# Designing a minibinder against an Anaerotruncus HEPN domain

The target is a HEPN domain-containing protein from Anaerotruncus.

Target sequence: MPSENQIELARYRMGKARQCAATARNILFDGDYEASVGRSCFAIFHGMRAVLILDGFDFKEGPAVTENFTEHYVTTGLFDESSSQIVRKVFDLCTACNYDDPFTVSRQEAEQQEVNACAFLEKVEHYIGKQMLS

Starting minibinder: PRSPRERRLERFLSALLASARALAAAASDDDDDDDEDAEDDLREYLRFHLDMYKHKTGDDSVDEFQDELFA

In silico complex, binder last:
């Protein structure tokens, strides 16, 4: 059972996650597709941290957050494989767009990743709601 | 002439800086009441992306940049 403080932190992190997704949409509309994807990644990061704190995990680094979310919530079946695919796809895209070759993020890719981030956050909201009722 | 590794890092840092500028522009209407929160959000955003880059590439040279940002 999560403590009252853990629930409060989870809600706070979800608020940050939703704000990040909204900012990603605004930046996308302004035509800055790389920054939009970066913000979508950050939204997913906060969503994962919101879930993790319910079981007392408080990792601050993106890799640790991602690895522990996958281990504790995806491989166990608490989140489905589509959730894992969304997380992996968005993180691969946001880290790959600045790598060895010239690479630009298309509007369509940025739109898709903002949609994916929102879809992931919907699943997180649903999961957190279930934990609060138990 | 820069190595492929240094060119990759330079491109990553340039894109990250551009992202930071875009975030600042999008948040400009929200002055003063949330200055510390906005500053913390930007710092956390930058740390997140630097950590992910280091993890994915194994390029520890970003540690100098992180130290300067968070000193």
């Amino acid at each position: 059972m999560p403590s009252e403080n853990q629930i409060e932190l989870a809600r706070y992190r979800m608020g940050k996650a939703r704000q990040c997704a909204a900012t990603a949409r605004n930046i996308l509309f302004d035509g800055d597709y790389e920054a939009s994807v970066g913000r979508s990644c950050f939204a997913i990061f906060h969503g994962m941290r919101a879930v993790l704190i319910l079981d007392g995990f408080d990792f601050k680094e993106g890799p640790a957050v991602t690895e522990n979310f996958t281990e504790h919530y995806v491989t166990t079946g608490l989140f489905d494989e589509s959730s894992s695919q969304i997380v992996r796809k968005v993180f691969d895209l946001c880290t790959a767009c600045n790598y060895d070759d010239p690479f630009t993020v298309s509007r369509q890719e940025a739109e898709q990743q903002e949609v994916n981030a929102c879809a992931f956050l919907e699943k997180v909201e649903h999961y957190i709601g279930k934990q609060m009722l138990s | 002439p820069r190595s492929p590794r240094e060119r990759r890092l330079e491109r990553f840092l340039s894109a990250l800086l551009a992202s930071a500028r875009a975030l600042a522009a999008a948040a400009s209407d929200d002055d003063d009441d949330d200055d510390e929160d906005a500053e913390d959000d930007l710092r956390e955003y930058l740390r997140f992306h630097l950590d992910m880059y280091k993890h994915k590439t194994g390029d520890d040279s970003v540690d100098e940049f992180q130290d300067e940002l968070f000193a």

Every structure and binding effect described here is computed, not measured.

## Helix 1 and its neighbors

What happens when the starting binder, our first reference, takes the substitutions R8K, S19Y and Y53R?

Prediction: Affinity is predicted to be much lower, and the mutant has no reliable bound structure. In the reference, binder Arg8 and Tyr53 both rest against target Tyr99, Arg8 forms a salt bridge with target Asp100, and binder Ser19 touches target Ala35. A tyrosine may be too bulky for the serine's place, but any of the three changes could be responsible.

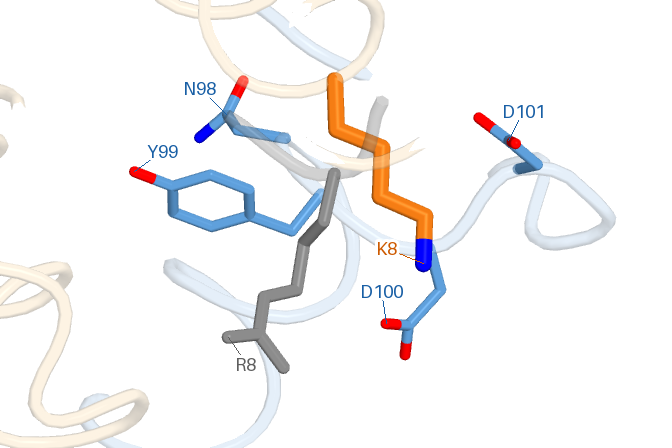
R8K, with the old side chain in gray, the new one in orange, and target Asn98, Tyr99, Asp100 and Asp101 in blue. The close-ups each come from a single predicted structure, whose polar contacts are dashed; the description keeps to bonds found in a majority of the models.

How do S19N and L23F fare, a turn apart on helix 1?

Prediction: The predicted effect is negative. Binder Asn19 adds hydrogen bonds to target Arg39 and the Ala35 backbone, but Phe23 lacks the leucine's contact with target Ile27. Target Arg39 also loses its salt bridge to binder Asp41, which pairs with target Lys16 instead. The new bonds apparently do not repay those losses.

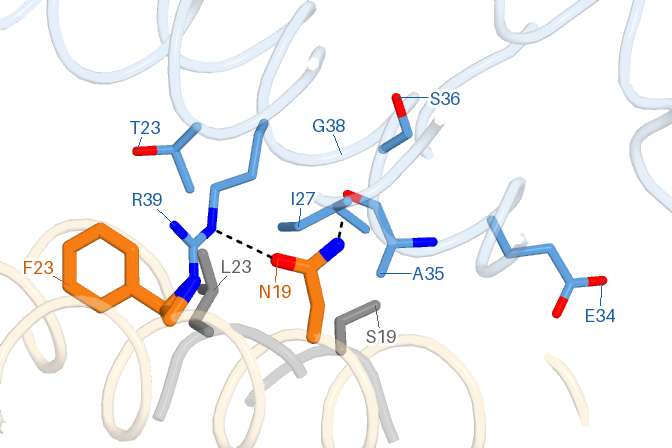
S19N and L23F beside target Ile27, Ala35 and Arg39.

What about R8N and F12Y, with E44D on helix 2?

Prediction: This mutant has lower predicted affinity. Binder Asn8 trades the salt bridge with target Asp100 for a hydrogen bond to the Tyr99 backbone. Binder Phe12 touches target Asn98, whereas Tyr12 finds no lasting partner. Asp44, a carbon shorter than glutamate, loses the salt bridge to target Lys16 and only grazes Phe42, suggesting that reach matters as well as charge.

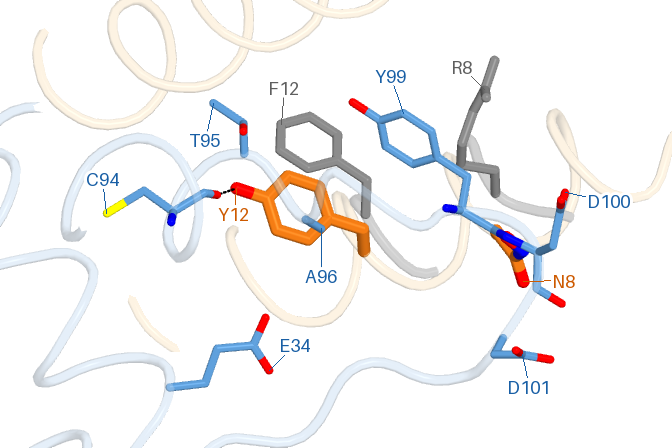
R8N and F12Y with target Glu34, Tyr99 and Asp100.

## Helix 2 and the patch around target Phe42

What do R11Q, L23Q and Y45W do together?

Prediction: Predicted affinity is far lower, with no dependable placement on the target. In the reference, binder Arg11 touches target Pro102, Leu23 meets target Ile27 and Arg39, and Tyr45 lies across target Gly38, Arg39 and Phe42. Glycine lets a flat ring come close to a helix, and tryptophan may be too wide to sit the same way.

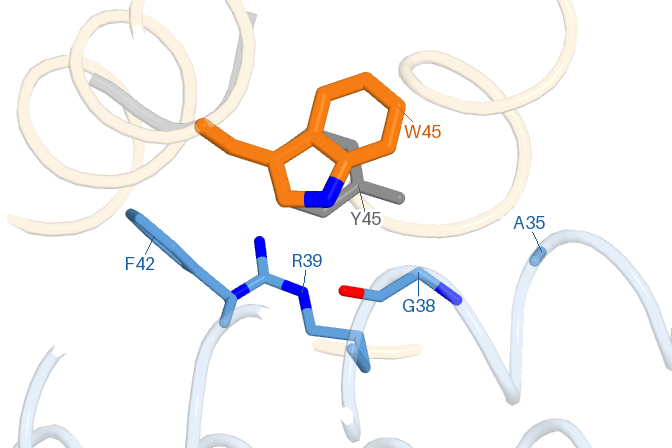
Y45W near target Ala35, Gly38, Arg39 and Phe42.

How does the binder respond to F12A, F48L and D51E?

Prediction: The predicted effect is strongly negative, and the bound structure is uncertain. Binder Phe48 normally sits among target Cys41, Phe42, Phe45, Gly62 and Phe91, a largely hydrophobic pocket that leucine may fill poorly. The mutant also removes the ring that touches target Asn98 and lengthens the acid beside target Glu61.

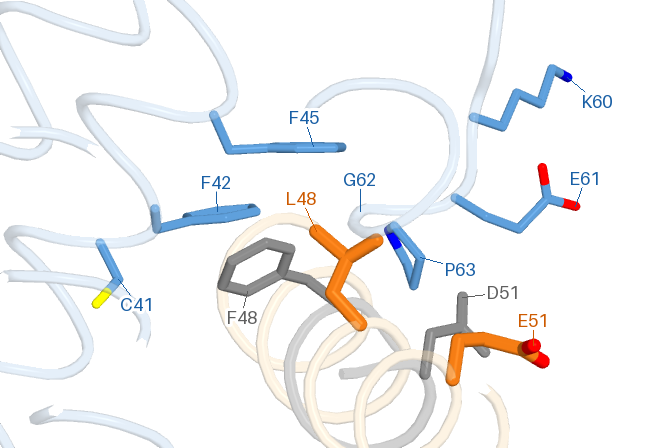
F48L and D51E, laid onto the reference's pose, with target Phe42, Phe45, Glu61 and Gly62.

What if helix 2 takes F48M, M52F and K56M?

Prediction: Predicted affinity is lower. Binder Met48 still meets target Cys41, Phe42 and Phe45, but no longer Gly62 or Phe91, while Phe52 keeps the partners its methionine had. Met56 rests on target Thr95 and Tyr99 but cannot reproduce the lysine's salt bridge to Asp92. A new bridge from binder Arg11 to target Asp101 seems insufficient to compensate.

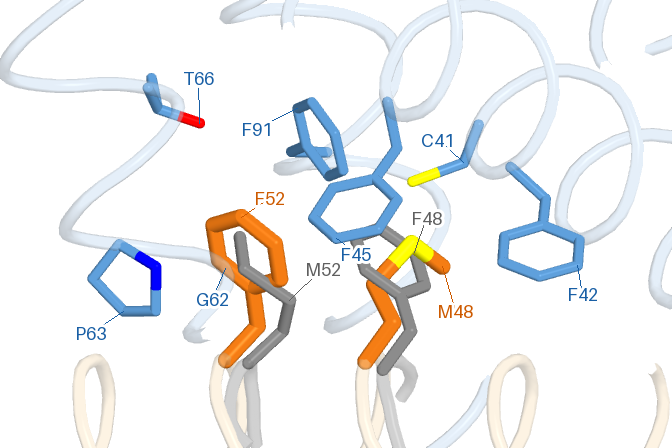
F48M and M52F among target Phe42, Phe45, Pro63 and Phe91.

## Around target Ile27, Asp32 and Arg39

What follows from A22V on helix 1, with D30N and D31R in the loop after it?

Prediction: Predicted affinity is higher. Binder Ala22 only brushes target Asp32 and Ala35, whereas the larger valine settles against Ile27 and Asp32, plausibly burying more hydrophobic surface. The loop positions make no lasting target contact before or after, though they do make a very acidic stretch less negative. Either effect could contribute. All three substitutions carry forward into the new reference.

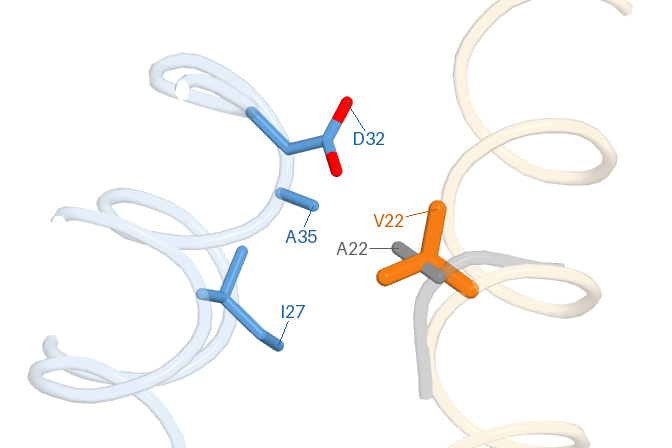
A22V with target Ile27, Asp32 and Ala35.

How do R8L and D41S compare with that reference?

Prediction: Their predicted effect is strongly negative, and no convincing complex emerges. In the reference, binder Arg8 leans on target Tyr99 and binder Asp41 pairs with target Arg39. Serine has no charge to sustain that salt bridge, a likely cost that cannot be separated from the change at position 8.

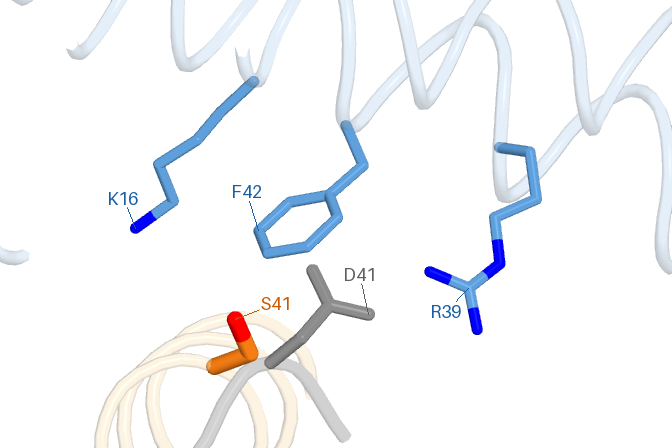
D41S near target Lys16, Arg39 and Phe42.

What happens with R11P and S19R?

Prediction: The mutant's predicted affinity is much lower, and its position on the target is unresolved. Binder Arg11 donates a hydrogen bond to the backbone of target Tyr99 in the reference. Proline cannot do that and also tends to disrupt helices. Arginine may additionally crowd the spot where binder Ser19 meets target Ala35.

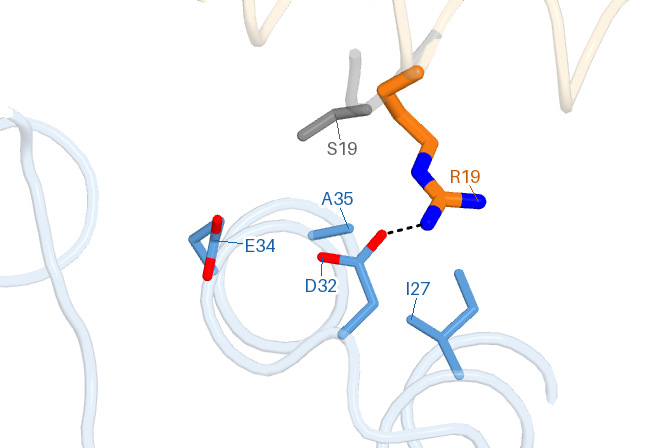
S19R with target Ile27, Asp32, Glu34 and Ala35.

And the adjacent substitutions V22D and L23F?

Prediction: Together they give far lower predicted affinity. Binder Asp22 gives up the valine's packing against target Ile27 and puts a negative charge near target Asp32, where repulsion is likely. Binder Phe23 still touches target Arg39, but the salt bridge from binder Asp41 to that arginine disappears, as in the earlier L23F mutant. Binder His49 also loses contact with target Cys94.

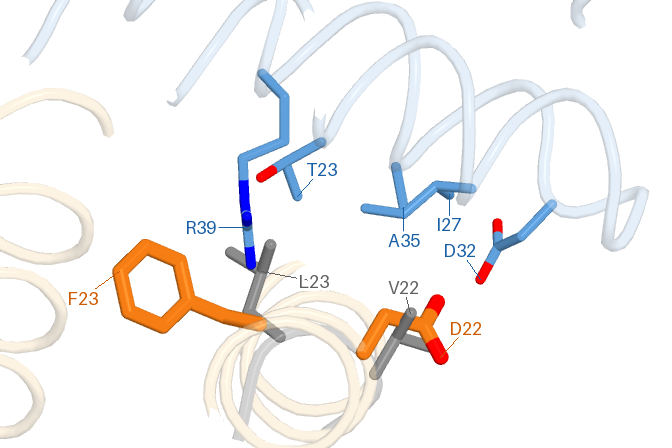
V22D and L23F beside target Ile27, Asp32 and Arg39.

## Along the target helix bearing Gly38

What is the effect of Y45L with H49F?

Prediction: The predicted effect is negative. Binder Leu45 keeps target Arg39 and Phe42 but loses Gly38. Phe49 touches target Gly38, Cys41 and Cys94, yet cannot make the histidine's hydrogen bond to the Gly38 backbone. The binder shifts, gaining contacts early in helix 1 and losing others at Ser19, Val22 and Leu23. This suggests that the original pair helps set its orientation.

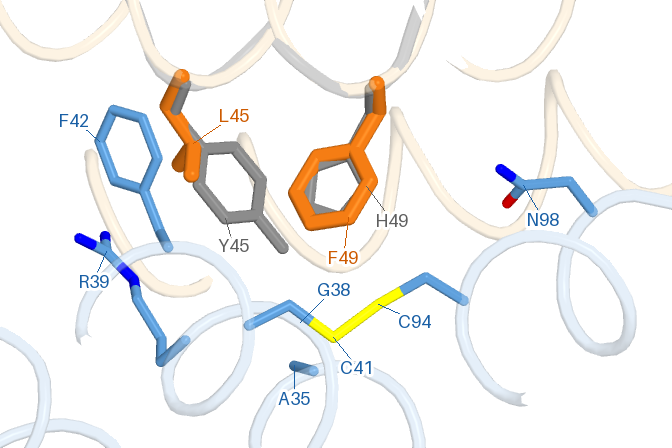
H49F and Y45L with target Gly38, Arg39, Phe42 and Cys94.

Where do R8A, A15I and E44K leave the binder?

Prediction: They leave it with much lower predicted affinity and no trustworthy bound structure. In the reference, binder Glu44 forms salt bridges with target Lys16 and Arg49, so a lysine there would probably be repelled. The mutant also trims away the side chain that rests on target Tyr99 and enlarges binder Ala15, which just skims target Glu34 and Asn98.

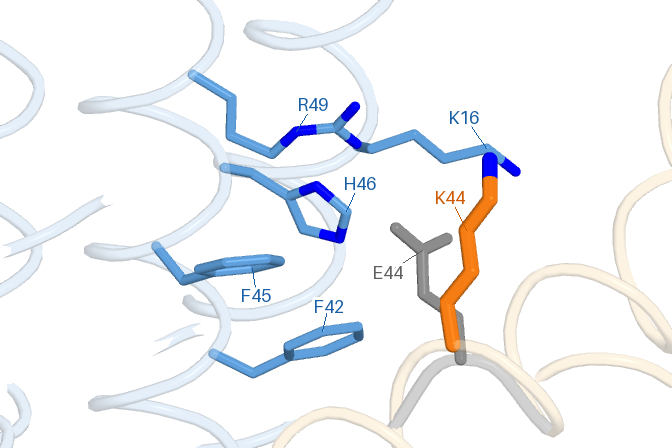
E44K near target Lys16, Phe42 and Arg49.

How does a mutant carrying Y45V and K56L fare?

Prediction: The predicted effect is large and negative, with no clear binding mode. Valine is short and disfavored in helices, and probably cannot cover target Gly38, Arg39 and Phe42 as binder Tyr45 does. Binder Lys56 touches target Thr95 and pairs with Asp92, a charge interaction that leucine cannot supply.

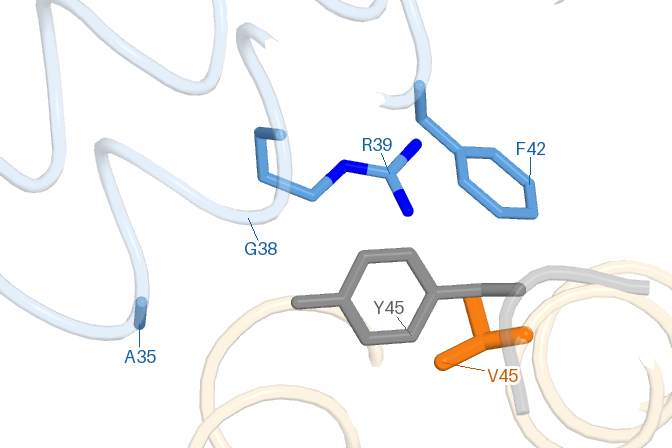
Y45V with target Ala35, Gly38, Arg39 and Phe42.

What do L23Q and A27L bring to the end of helix 1?

Prediction: The predicted effect is positive. Binder Gln23 keeps the leucine's packing against target Arg39 and adds hydrogen bonds to that residue and to the Ala35 backbone. An amide on a flexible stem seems well suited to this partly polar spot. Binder Leu27 lightly touches target Thr23 and Arg39, where alanine had no stable contact, and binder Ala26 now meets target Ile27.

Both substitutions join the reference, with their shares unknown. The result also hints that L23Q was not the main problem when combined with R11Q and Y45W.

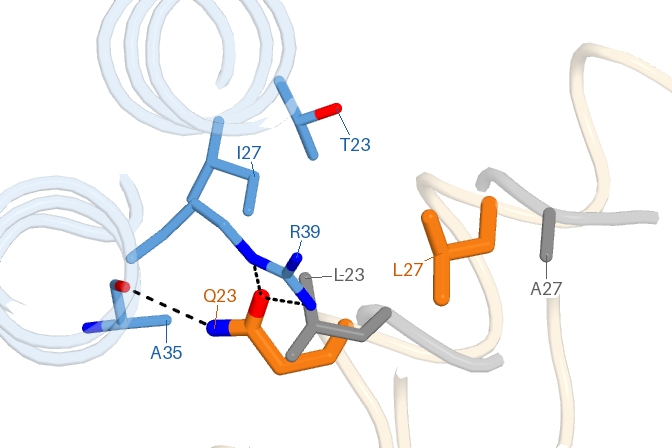
L23Q and A27L beside target Thr23, Ile27, Ala35 and Arg39.

## From target Glu61 across to Phe42

What changes with R8Q and D51E?

Prediction: Predicted affinity is about the same, so the reference stays. Binder Gln8 still rests on target Tyr99 but loses the salt bridge to Asp100. Binder Glu51 keeps the aspartate's contact with target Glu61 and gains a hydrogen bond to the Gly62 backbone, while bringing like charges close together. Binder Ala15 also picks up target Asn98. The gains and losses may simply cancel.

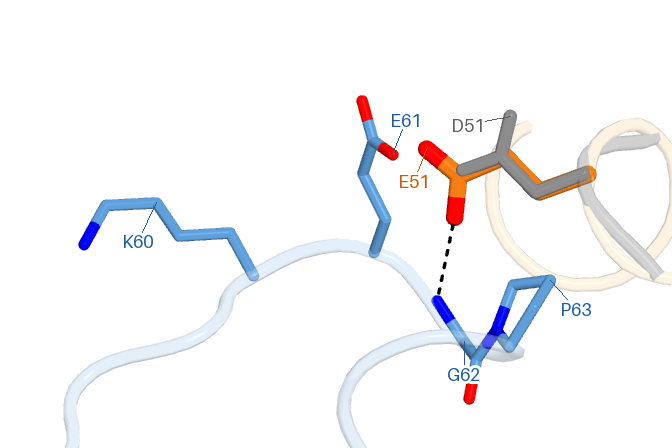
D51E with target Lys60, Glu61, Gly62 and Pro63.

What about E44Q, Y45G and F48Y in the middle of helix 2?

Prediction: Affinity is predicted to be far lower, and the complex cannot be modelled with confidence. Binder Gln44 lacks the charge that pairs with target Lys16. Gly45 removes the ring over target Gly38 and may loosen the helix, while Tyr48 would bring a hydroxyl into the hydrophobic pocket by target Phe45. Each is a plausible cost.

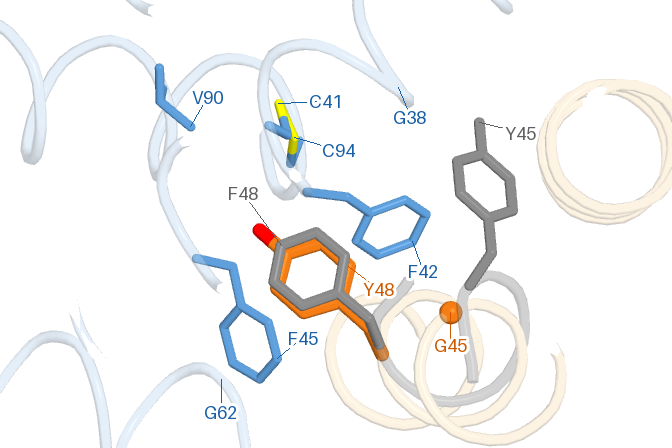
F48Y and Y45G among target Gly38, Phe42, Phe45 and Cys94.

How do E6D, Y45F and H55E play out?

Prediction: Their predicted effect is strongly negative. Binder position 6 has no stable target contact either way, and Phe45 keeps the tyrosine's partners. Binder Glu55 still touches target Pro63 and Phe91 but loses the histidine's hydrogen bond to Glu67, while binder Lys56 gains contact with target Phe91. An extra acid near target Glu67 may be unfavorable, but these modest contact changes do not fully explain so large a drop.

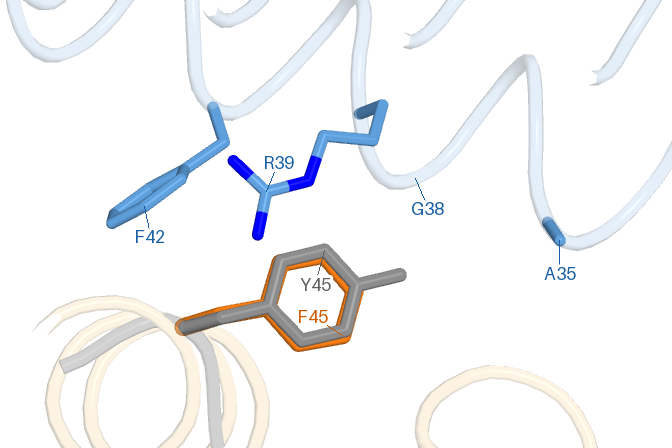
Y45F beside target Ala35, Gly38, Arg39 and Phe42.

What happens when A18R accompanies D51E?

Prediction: This pair has much lower predicted affinity. Unlike the alanine, binder Arg18 reaches the target, forming salt bridges with Asp32 and Glu34. However, binder Val22 loses target Ala35, Gln23 loses its hydrogen bond to that residue's backbone, and binder Ala26 loses target Ile27. On helix 2, Glu51 again sits near the like charge of target Glu61, and Phe48 gains target Phe91.

Since D51E is tolerated alongside R8Q, suspicion falls on the arginine, whose salt bridges may come at the expense of helix 1's close fit.

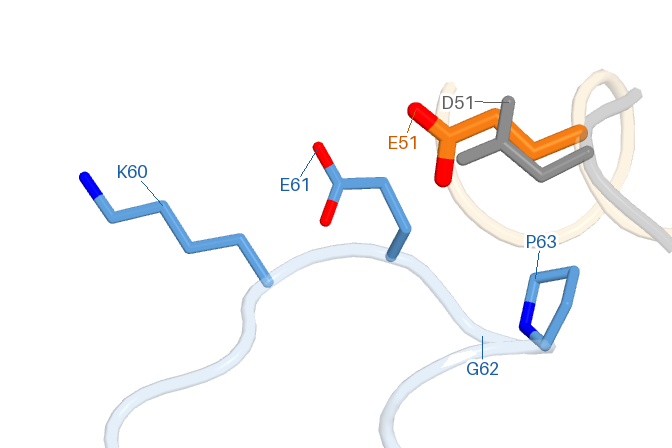
D51E near target Lys60, Glu61, Gly62 and Pro63.

What do Y45L, D51N and H55W do?

Prediction: Predicted affinity is far lower, with no settled arrangement of the two chains. The mutant replaces the ring over target Gly38, neutralizes the acid beside target Glu61, and enlarges the histidine that bonds to target Glu67. The earlier Y45L mutant still forms a modelled complex, so the other substitutions may add to the damage.

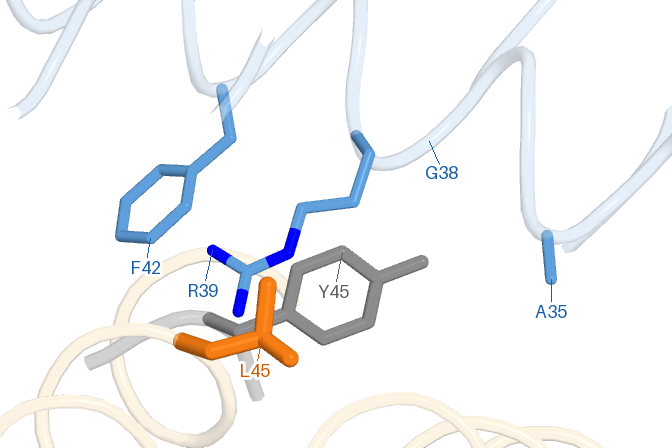
Y45L with target Ala35, Gly38, Arg39 and Phe42.

## The whole interface

The best design carries A22V, L23Q, A27L, D30N and D31R. Its predicted affinity is much higher than the starting binder's, and its interface is modelled with confidence.

Final minibinder: PRSPRERRLERFLSALLASARVQAAALSDNRDDDDEDAEDDLREYLRFHLDMYKHKTGDDSVDEFQDELFA

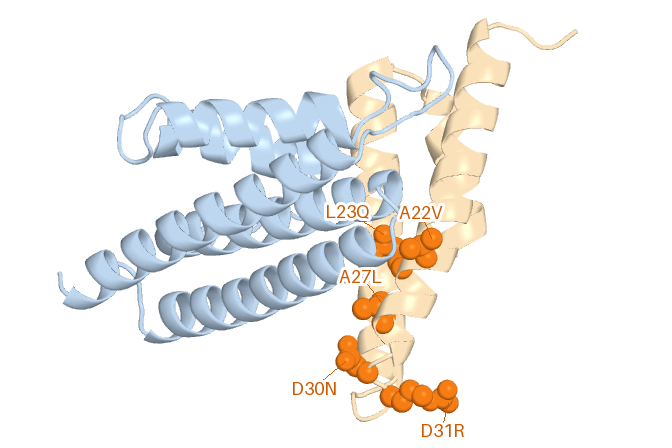
The final complex, with the target in pale blue, the binder in pale orange, and side chains that differ from the start as orange spheres.

What does this target want? Every mutant combines substitutions, so preferences at single positions are inferences.

On helix 2, the predictions favor keeping the original core. Binder Tyr45 covers target Gly38, Arg39 and Phe42, and binder Phe48 fills the pocket by target Cys41, Phe42 and Phe45. Every mutant that replaces either ring has lower predicted affinity. Binder Met52 extends the hydrophobic contact to target Pro63, Val90 and Phe91.

Around that core, they favor well-matched polar side chains. Binder His49 and His55 hydrogen-bond to the target's Gly38 backbone and Glu67, respectively, while binder Asp41 and Glu44 pair with target Arg39 and Lys16.

On helix 1, they favor a small hydrophobic side chain at position 22 against target Ile27, and a glutamine at 23 that bonds to target Ala35 and Arg39. These come with binder Leu27 and a less acidic loop. Binder Arg8 and Phe12, along with Tyr53 from helix 2, rest on target Tyr99, though glutamine appears tolerable at position 8.

The predictions argue against larger residues at binder positions 18 and 19, phenylalanine at 23, acids at 22 or 55, a positive charge at 44, and proline within helix 1. They favor new hydrogen bonds and salt bridges only where the surrounding fit is preserved.